Q: The target is a 4'-phosphopantetheinyl transferase domain-containing protein from Bilophila.

Target sequence: MFSPTPLSANSVTASPPTPPCEDGKPSDGFRLLLLSGDAAAPPADSDCVHVWSRPLTGPVHSGFRDLLSEEECAAASRFHTPELAERYRQAHGWMRSVLSRYLDTPPETLRFRSGPDGKPRLAHGSLHFNLAHSDSLALLAVRQDAPVGVDVEPVRPLPEAMLIACRWFSAPEIRWIAASDDRDRAFLRCWVCREAFLKATGEGLGRPLDSFALHPCGDTLRLDGAALAECTPLAGHVAAVVCETLFPSC

Starting minibinder: MTDEDVDDYWEEIKAEMRALVEKFKDDPDFMDELNRLLDDSPMGSLLDIYVVILKFEKIVEEYKAQ

Backbone model:
């Protein structure tokens, strides 16, 4: 799981005090729809990614724990701290509750399998999803018929940001971050974009950060071969969604 | 990528760090500095792991230069 960077993306949102998101892609590849709470799921779509959000800083939701499989309960128990274990339980229970709104299946009965890339997916059907979470926020991206990646980070001081960028990012990215008025935010925007890309391709930990690059262009970031949209699902956070192109270039 | 994937990656990175540490394991100042790094570092995300990798590389370079 890798985590950086937003741009604003235009969207229609069903909730919140957060700033609206915009479509951020260089051409019409896809749109974002921000959703939260107990809203009914709109029909899933290949060209409009649904991005659900849930704050993780509130009270533990006991119902989410009850949704987990034996395997997920075991996975939660392997985390080194109670806080990480509970974050896992809340995020995965919530994910099940959201996915069930798209499917005619109770949330506790949803079945997942690991793909060849290690990324979890539904055992059946063509609904694609990706879960991301930080200490404070979970996101679930939902897309019909094709893979999607999502990532989120709180904007925060990160003294190591330029060291990380110099070690693993391209020269254009390094210059773009260094030129920004808020270097930590610029770094985190790059980070979530890169992470969302790796999660969309399913390559994850098998692909080093230094094996690909973002292309800064003014206040936007782009990827070769994938559509990228940034959003602000909650104030003080940066997030990105990546979709692989449905039709390869000729 | 799942939370399990982040945790598994951290275990792989720790194993690689242990292998590199073999050269300096008998130096108590190195081992104290390494253990302090591992104890003090948050491990809630993949970004946290990359921060630890950077700090570990700096420790190793300091002791190679001696």
């Amino acid at each position: 799981m890798f985590s950086p960077t937003p741009l604003s993306a235009n969207s229609v949102t069903a909730s919140p005090p957060t700033p609206p998101c915009e479509d951020g892609k260089p051409s019409d590849g896809f749109r974002l729809l921000l959703l939260s709470g107990d809203a009914a799921a709109p029909p899933a779509d290949s060209d409009c990614v649904h991005v659900w959000s849930r704050p993780l800083t509130g009270p533990v939701h006991s119902g989410f724990r009850d949704l987990l499989s034996e395997e997920e309960c075991a996975a939660a128990s392997r985390f080194h701290t109670p806080e990480l274990a509970e974050r896992y339980r809340q995020a995965h229970g919530w994910m099940r509750s959201v996915l069930s709104r798209y499917l005619d299946t109770p949330p506790e009965t949803l079945r997942f399998r690991s793909g060849p890339d290690g990324k979890p997916r539904l055992a059946h059907g063509s609904l694609h999803f990706n879960l991301a979470h930080s200490d404070s926020l979970a996101l679930l991206a939902v897309r019909q018929d094709a893979p999607v990646g999502v990532d989120v980070e709180p904007v925060r001081p990160l003294p190591e940001a330029m060291l990380i960028a110099c070690r693993w990012f391209s020269a254009p990215e390094i210059r773009w971050i260094a030129a920004s008025d808020d270097r930590d935010r610029a770094f985190l925007r790059c980070w979530v974009c890169r992470e969302a890309f790796l999660k969309a391709t399913g390559e994850g930990l098998g692909r080093p950060l230094d094996s690909f690059a973002l292309h800064p262009c003014g206040d936007t970031l782009r990827l070769d071969g994938a559509a990228l949209a940034e959003c602000t699902p909650l104030a003080g956070h940066v997030a990105a969604v990546v979709c692989e192109t449905l039709f390869p270039s000729c | 990528m799942t939370d399990e994937d982040v945790d598994d990656y951290w275990e792989e990175i720790k194993a690689e760090m242990r292998a590199l540490v073999e050269k300096f394991k008998d130096d108590p100042d190195f081992m104290d500095e390494l253990n302090r790094l591992l104890d003090d570092s948050p491990m809630g995300s993949l970004l946290d792991i990359y921060v630890v990798i950077l700090k570990f590389e700096k420790i190793v370079e300091e002791y190679k230069a001696q």

All structures and binding effects here are model predictions, so experiments might show something different.

Would changing the binder's Leu54 to Phe give me a better binder?

A: No, it is predicted to be worse. Leu54, on helix 3, nestles against the target's Leu163, Ile164 and Trp168, while the Phe candidate cannot be placed reliably. The rigid ring may fit this hydrophobic patch poorly. The start remains the current lead.

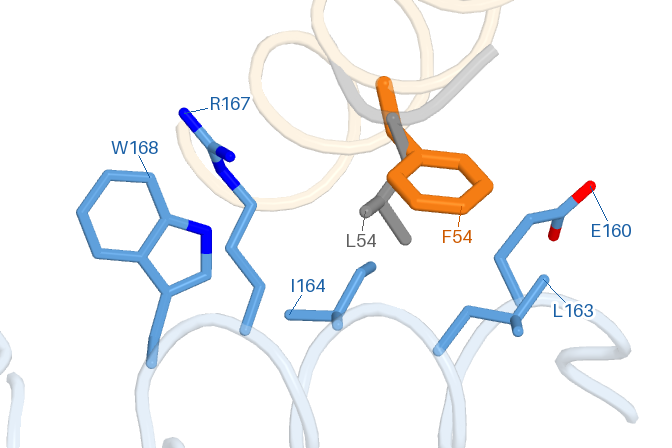
Binder Leu54 to Phe, with the old side chain gray, the new one orange, and target residues including Leu163, Ile164 and Trp168 blue. In every panel, a dashed line is a polar contact in that particular model; the description keeps to bonds found in a majority of the models.

Q: If the Asp7 to Leu candidate were built, would it beat the current lead?

A: Most likely, yes. On helix 1, Asp7 touches the target's Phe79, and the modelled Leu reaches Arg78 too. A nonpolar side chain probably suits the aromatic ring and arginine's carbon stem. Although binder Lys55 stops packing against target Glu160, the edit is kept.

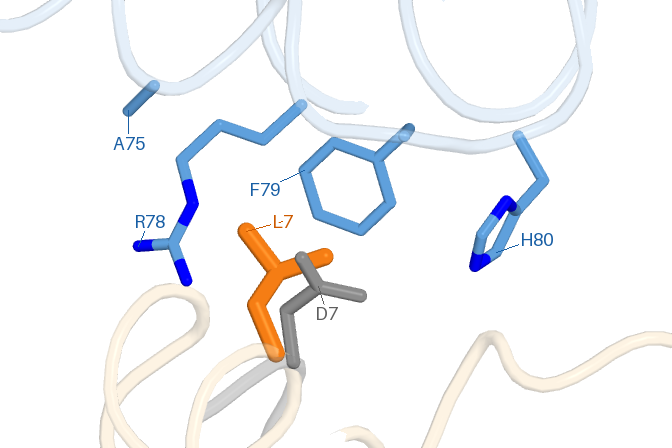
Binder Asp7 to Leu, beside target Arg78 and Phe79.

Q: How does Leu54 to Met alter the interaction?

A: It enhances the predicted interaction and is carried forward. Met keeps the target's Leu163, Ile164 and Trp168 and adds Glu160, against which binder Lys55 settles again. A flexible, unbranched chain may follow this surface better than Leu or Phe.

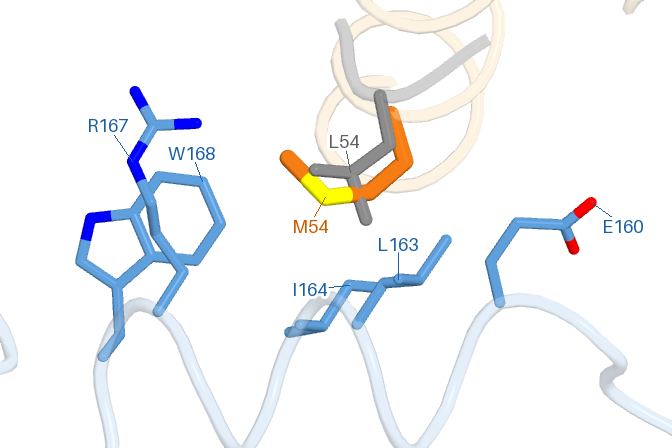
Binder Leu54 to Met, with target Glu160, Leu163, Ile164 and Trp168.

Q: Does Leu20 to Tyr leave binding intact?

A: Yes, and predicted binding improves, so Tyr20 stays. Neither residue at this helix 1 position keeps contact with the target, but binder Leu46 gains contact with target Leu205. The benefit may be indirect, perhaps through how the binder's helices sit together.

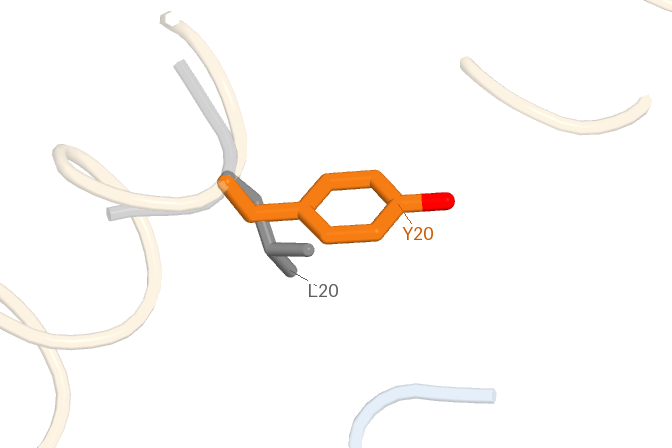
Binder Leu20 to Tyr, with no target residue near enough to show.

Q: Would ordering Ile53 to His get me a better binder?

A: No, a far worse one is predicted. Ile53, on helix 3, rests against target Pro4, and His loses that contact. Binder Glu4, Leu46 and Tyr50 also part from target Ala75, Leu205 and Ile164, respectively. New polar links, including salt bridges to target Arg156 and Glu160, apparently cannot replace the lost packing. Ile53 stays.

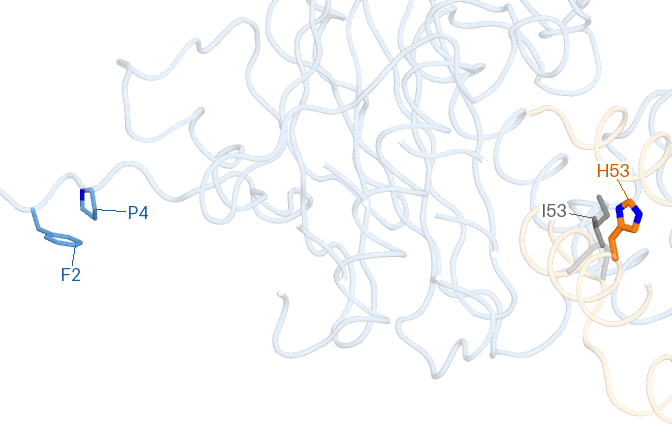
Binder Ile53 to His, near target Phe2 and Pro4.

Q: Assuming Gly44 to Asn were built, would it outdo the current lead?

A: Probably not; they are predicted to be even. This loop glycine hydrogen-bonds to target Arg87 through its backbone, and Asn bonds to the same partner, seemingly adding little. Gly44 is retained.

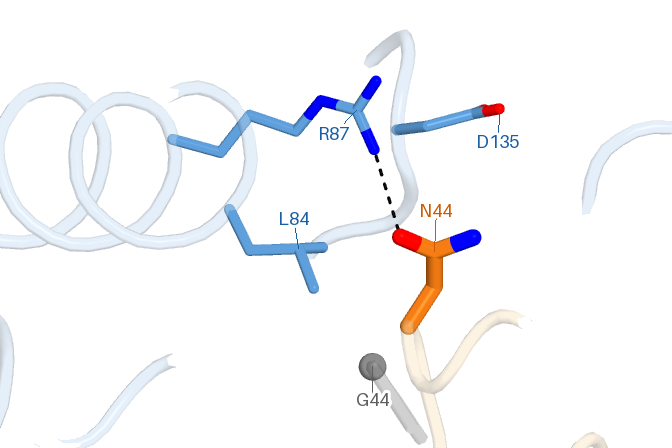
Binder Gly44 to Asn, with target Leu84, Arg87 and Asp135.

Q: What does Tyr50 to Asp do to the interaction?

A: It greatly diminishes the predicted interaction. From helix 3, Tyr50 lies against the target's Ile164, Trp168, Trp191 and Leu209. With Asp, no dependable binding arrangement emerges, probably because a small charged group cannot replace a broad ring in such nonpolar surroundings. Tyr50 stays.

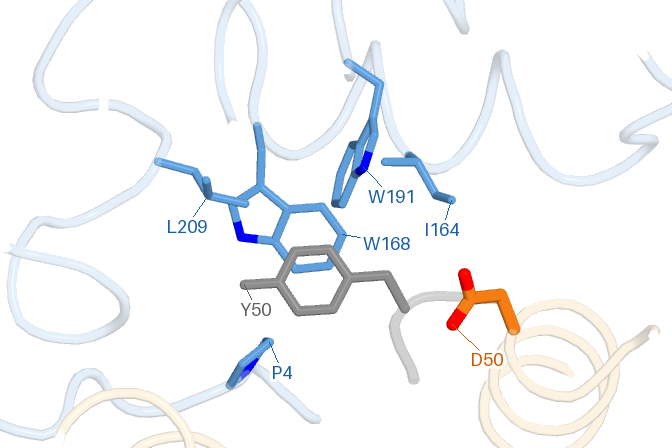
Binder Tyr50 to Asp, overlaid on the earlier pose, with target Ile164, Trp168, Trp191 and Leu209.

Q: Is binding preserved with Asp5 to Phe?

A: Yes, it is essentially untouched in the prediction. Asp5, on helix 1, grazes target Leu205, whereas Phe meets the target's Leu7. Binder Met1 also trades target Leu205 for Leu198 and a backbone hydrogen bond to Glu195. These contacts bring no evident advantage, and the edit is dropped.

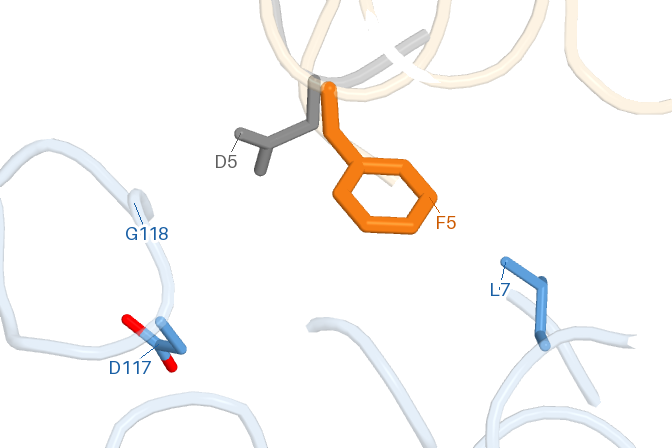
Binder Asp5 to Phe, near target Leu7, Asp117 and Gly118.

Q: Would Glu61 to Tyr give me a better binder than I have now?

A: No, an equivalent one is expected. Glu61, on helix 3, touches the target's Met1, while Tyr finds no lasting partner, and binder Leu46 loses target Leu205. Those contacts appear dispensable here. The current lead stands.

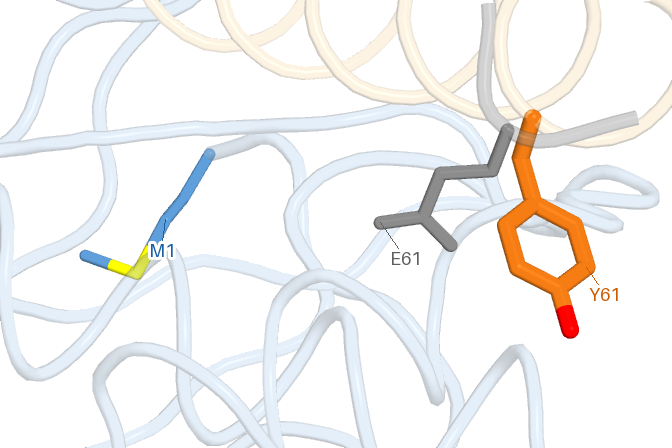
Binder Glu61 to Tyr, beside target Met1.

Q: If Tyr9 to Thr were made, would it beat the current lead?

A: Probably not; the predictions are level. This helix 1 position switches from target Leu205 to Pro4, and binder Met43 picks up target His80. The gains may offset the loss, and Tyr9 remains.

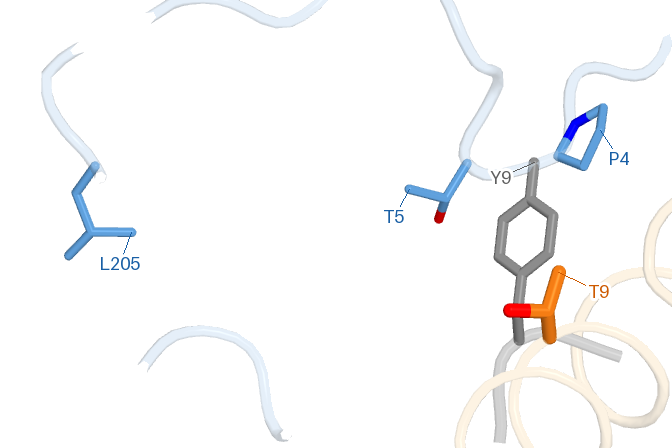
Binder Tyr9 to Thr, with target Pro4, Thr5 and Leu205.

Q: How do Glu16 to Val and Met43 to Ile together alter the interaction?

A: They enhance the computed interaction, and both are kept. On helix 1, Val16 gives up Glu's faint contact with target Phe2 and Thr5. In the loop, Ile43 only brushes target Phe79 and Leu84, as Met does. Binder Glu4 gains packing against target Tyr88, but the contacts offer no clear explanation, and neither edit can take the credit alone.

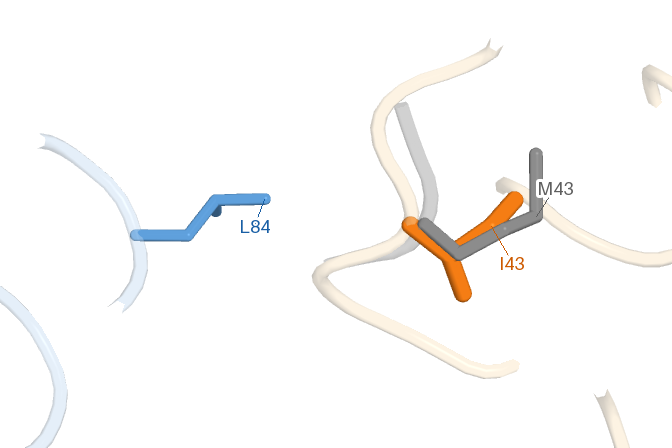
Binder Met43 to Ile, beside target Leu84.

Q: Does the binder edit Leu7 to Lys leave binding intact?

A: No, it impairs predicted binding. Lys still touches target Arg78 but loses Phe79, as does binder Asp3. Both Asp and Lys trail Leu at position 7, which suggests that nonpolar packing matters more here than either charge. Leu7 stays.

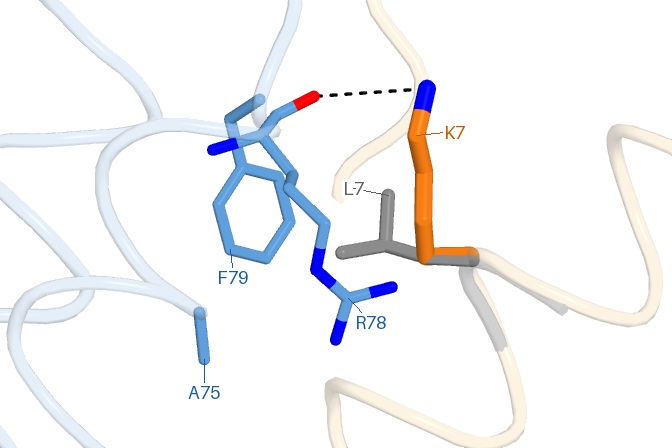
Binder Leu7 to Lys, with target Ala75, Arg78 and Phe79.

Q: Would I get a better binder by ordering Leu47 to Val?

A: No, the prediction is a worse one. Leu47, on helix 3, fits against the target's Leu158, Phe187 and Trp191. Val keeps the aromatic partners but misses Leu158, presumably because it is shorter. The edit is set aside.

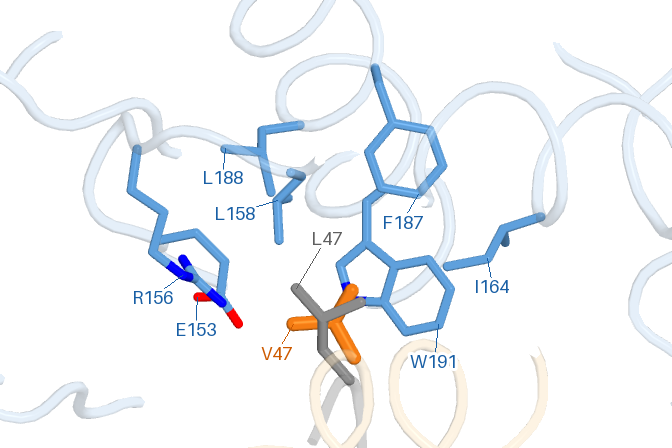
Binder Leu47 to Val, with target Leu158, Phe187 and Trp191.

Q: Would a Val16 to Gly candidate outperform the current lead?

A: Probably not; they are modelled as about even. Neither residue holds a contact with the target. Val16 stays, although its side chain seems to contribute little.

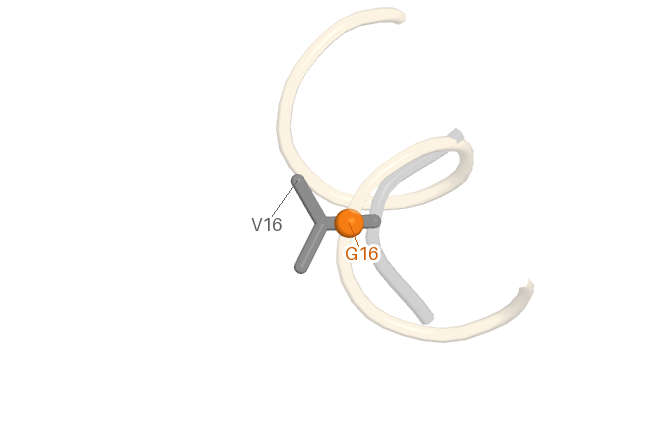
Binder Val16 to Gly, with no target residue close enough to draw.

Q: How does Leu47 to Gln affect the interaction?

A: The predicted interaction is sharply diminished. Leu engages target Leu158, Phe187 and Trp191, but the Gln candidate yields no trustworthy complex. Burying a polar amide there is probably costly. Taken with Val, this suggests the site needs both reach and hydrophobicity. Leu47 remains.

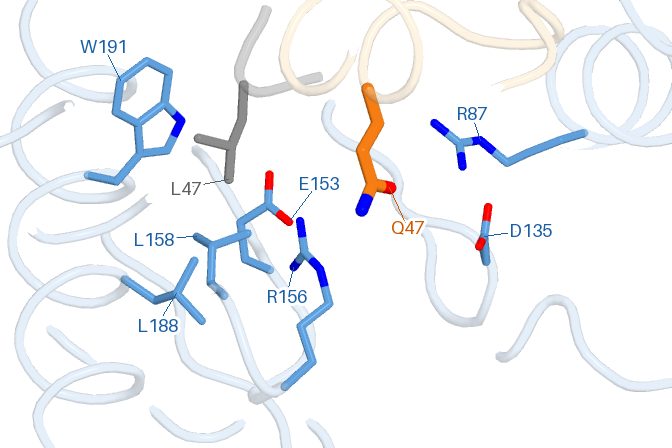
Binder Leu47 to Gln, overlaid on the earlier pose, with target Leu158, Leu188 and Trp191.

Q: Do Arg18 to Lys and Asn35 to Glu together leave binding intact?

A: Yes, predicted binding is essentially unchanged. These positions, on helices 1 and 2 respectively, have no persistent target contact before or after, which may explain the tolerance. Neither edit is kept.

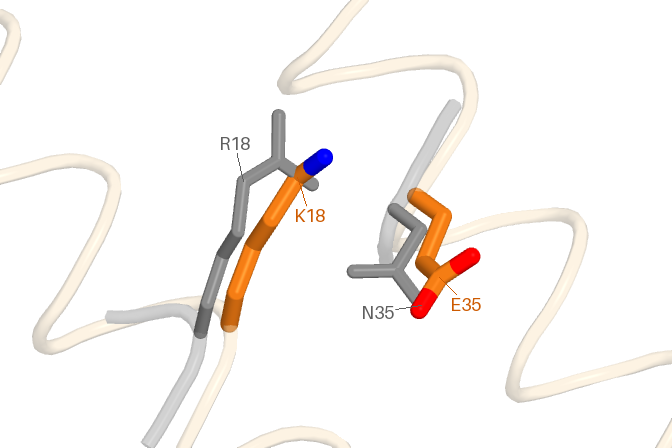
Binder Arg18 to Lys and Asn35 to Glu, with no target residue near enough to show.

Q: Which design comes out best overall?

A: The one combining Asp7 to Leu, Glu16 to Val, Leu20 to Tyr, Met43 to Ile and Leu54 to Met. It is predicted to bind far better than the start, with a confidently modelled interface.

Its sequence: MTDEDVLDYWEEIKAVMRAYVEKFKDDPDFMDELNRLLDDSPIGSLLDIYVVIMKFEKIVEEYKAQ

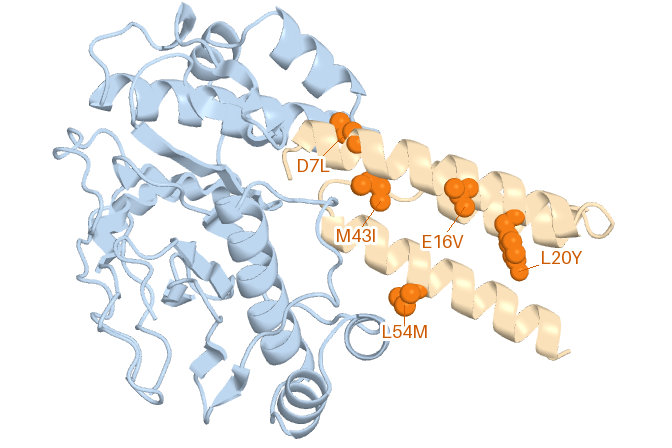
The whole final complex, with the target pale blue, the binder pale orange and side chains that differ from the start as orange spheres.

Q: What does this target want from a binder?

A: The predictions favor a closely fitted hydrophobic face on binder helix 3. That means Leu47 against target Leu158, Phe187 and Trp191, aromatic Tyr50 against target Trp168 and Trp191, flexible Met54 against target Leu163 and Ile164, and nonpolar Ile53 alongside. On helix 1, they favor nonpolar Leu7 beside target Arg78 and Phe79, and Tyr20 away from the interface.

Modelled polar contacts surround this packing: binder Asp3, Asp8 and Glu57 pair with target His133, Arg78 and Arg167, respectively, though no candidate tests their worth.

The predictions argue against charge at binder positions 7 and 50, a shorter or polar side chain at 47, His at 53 and Phe at 54.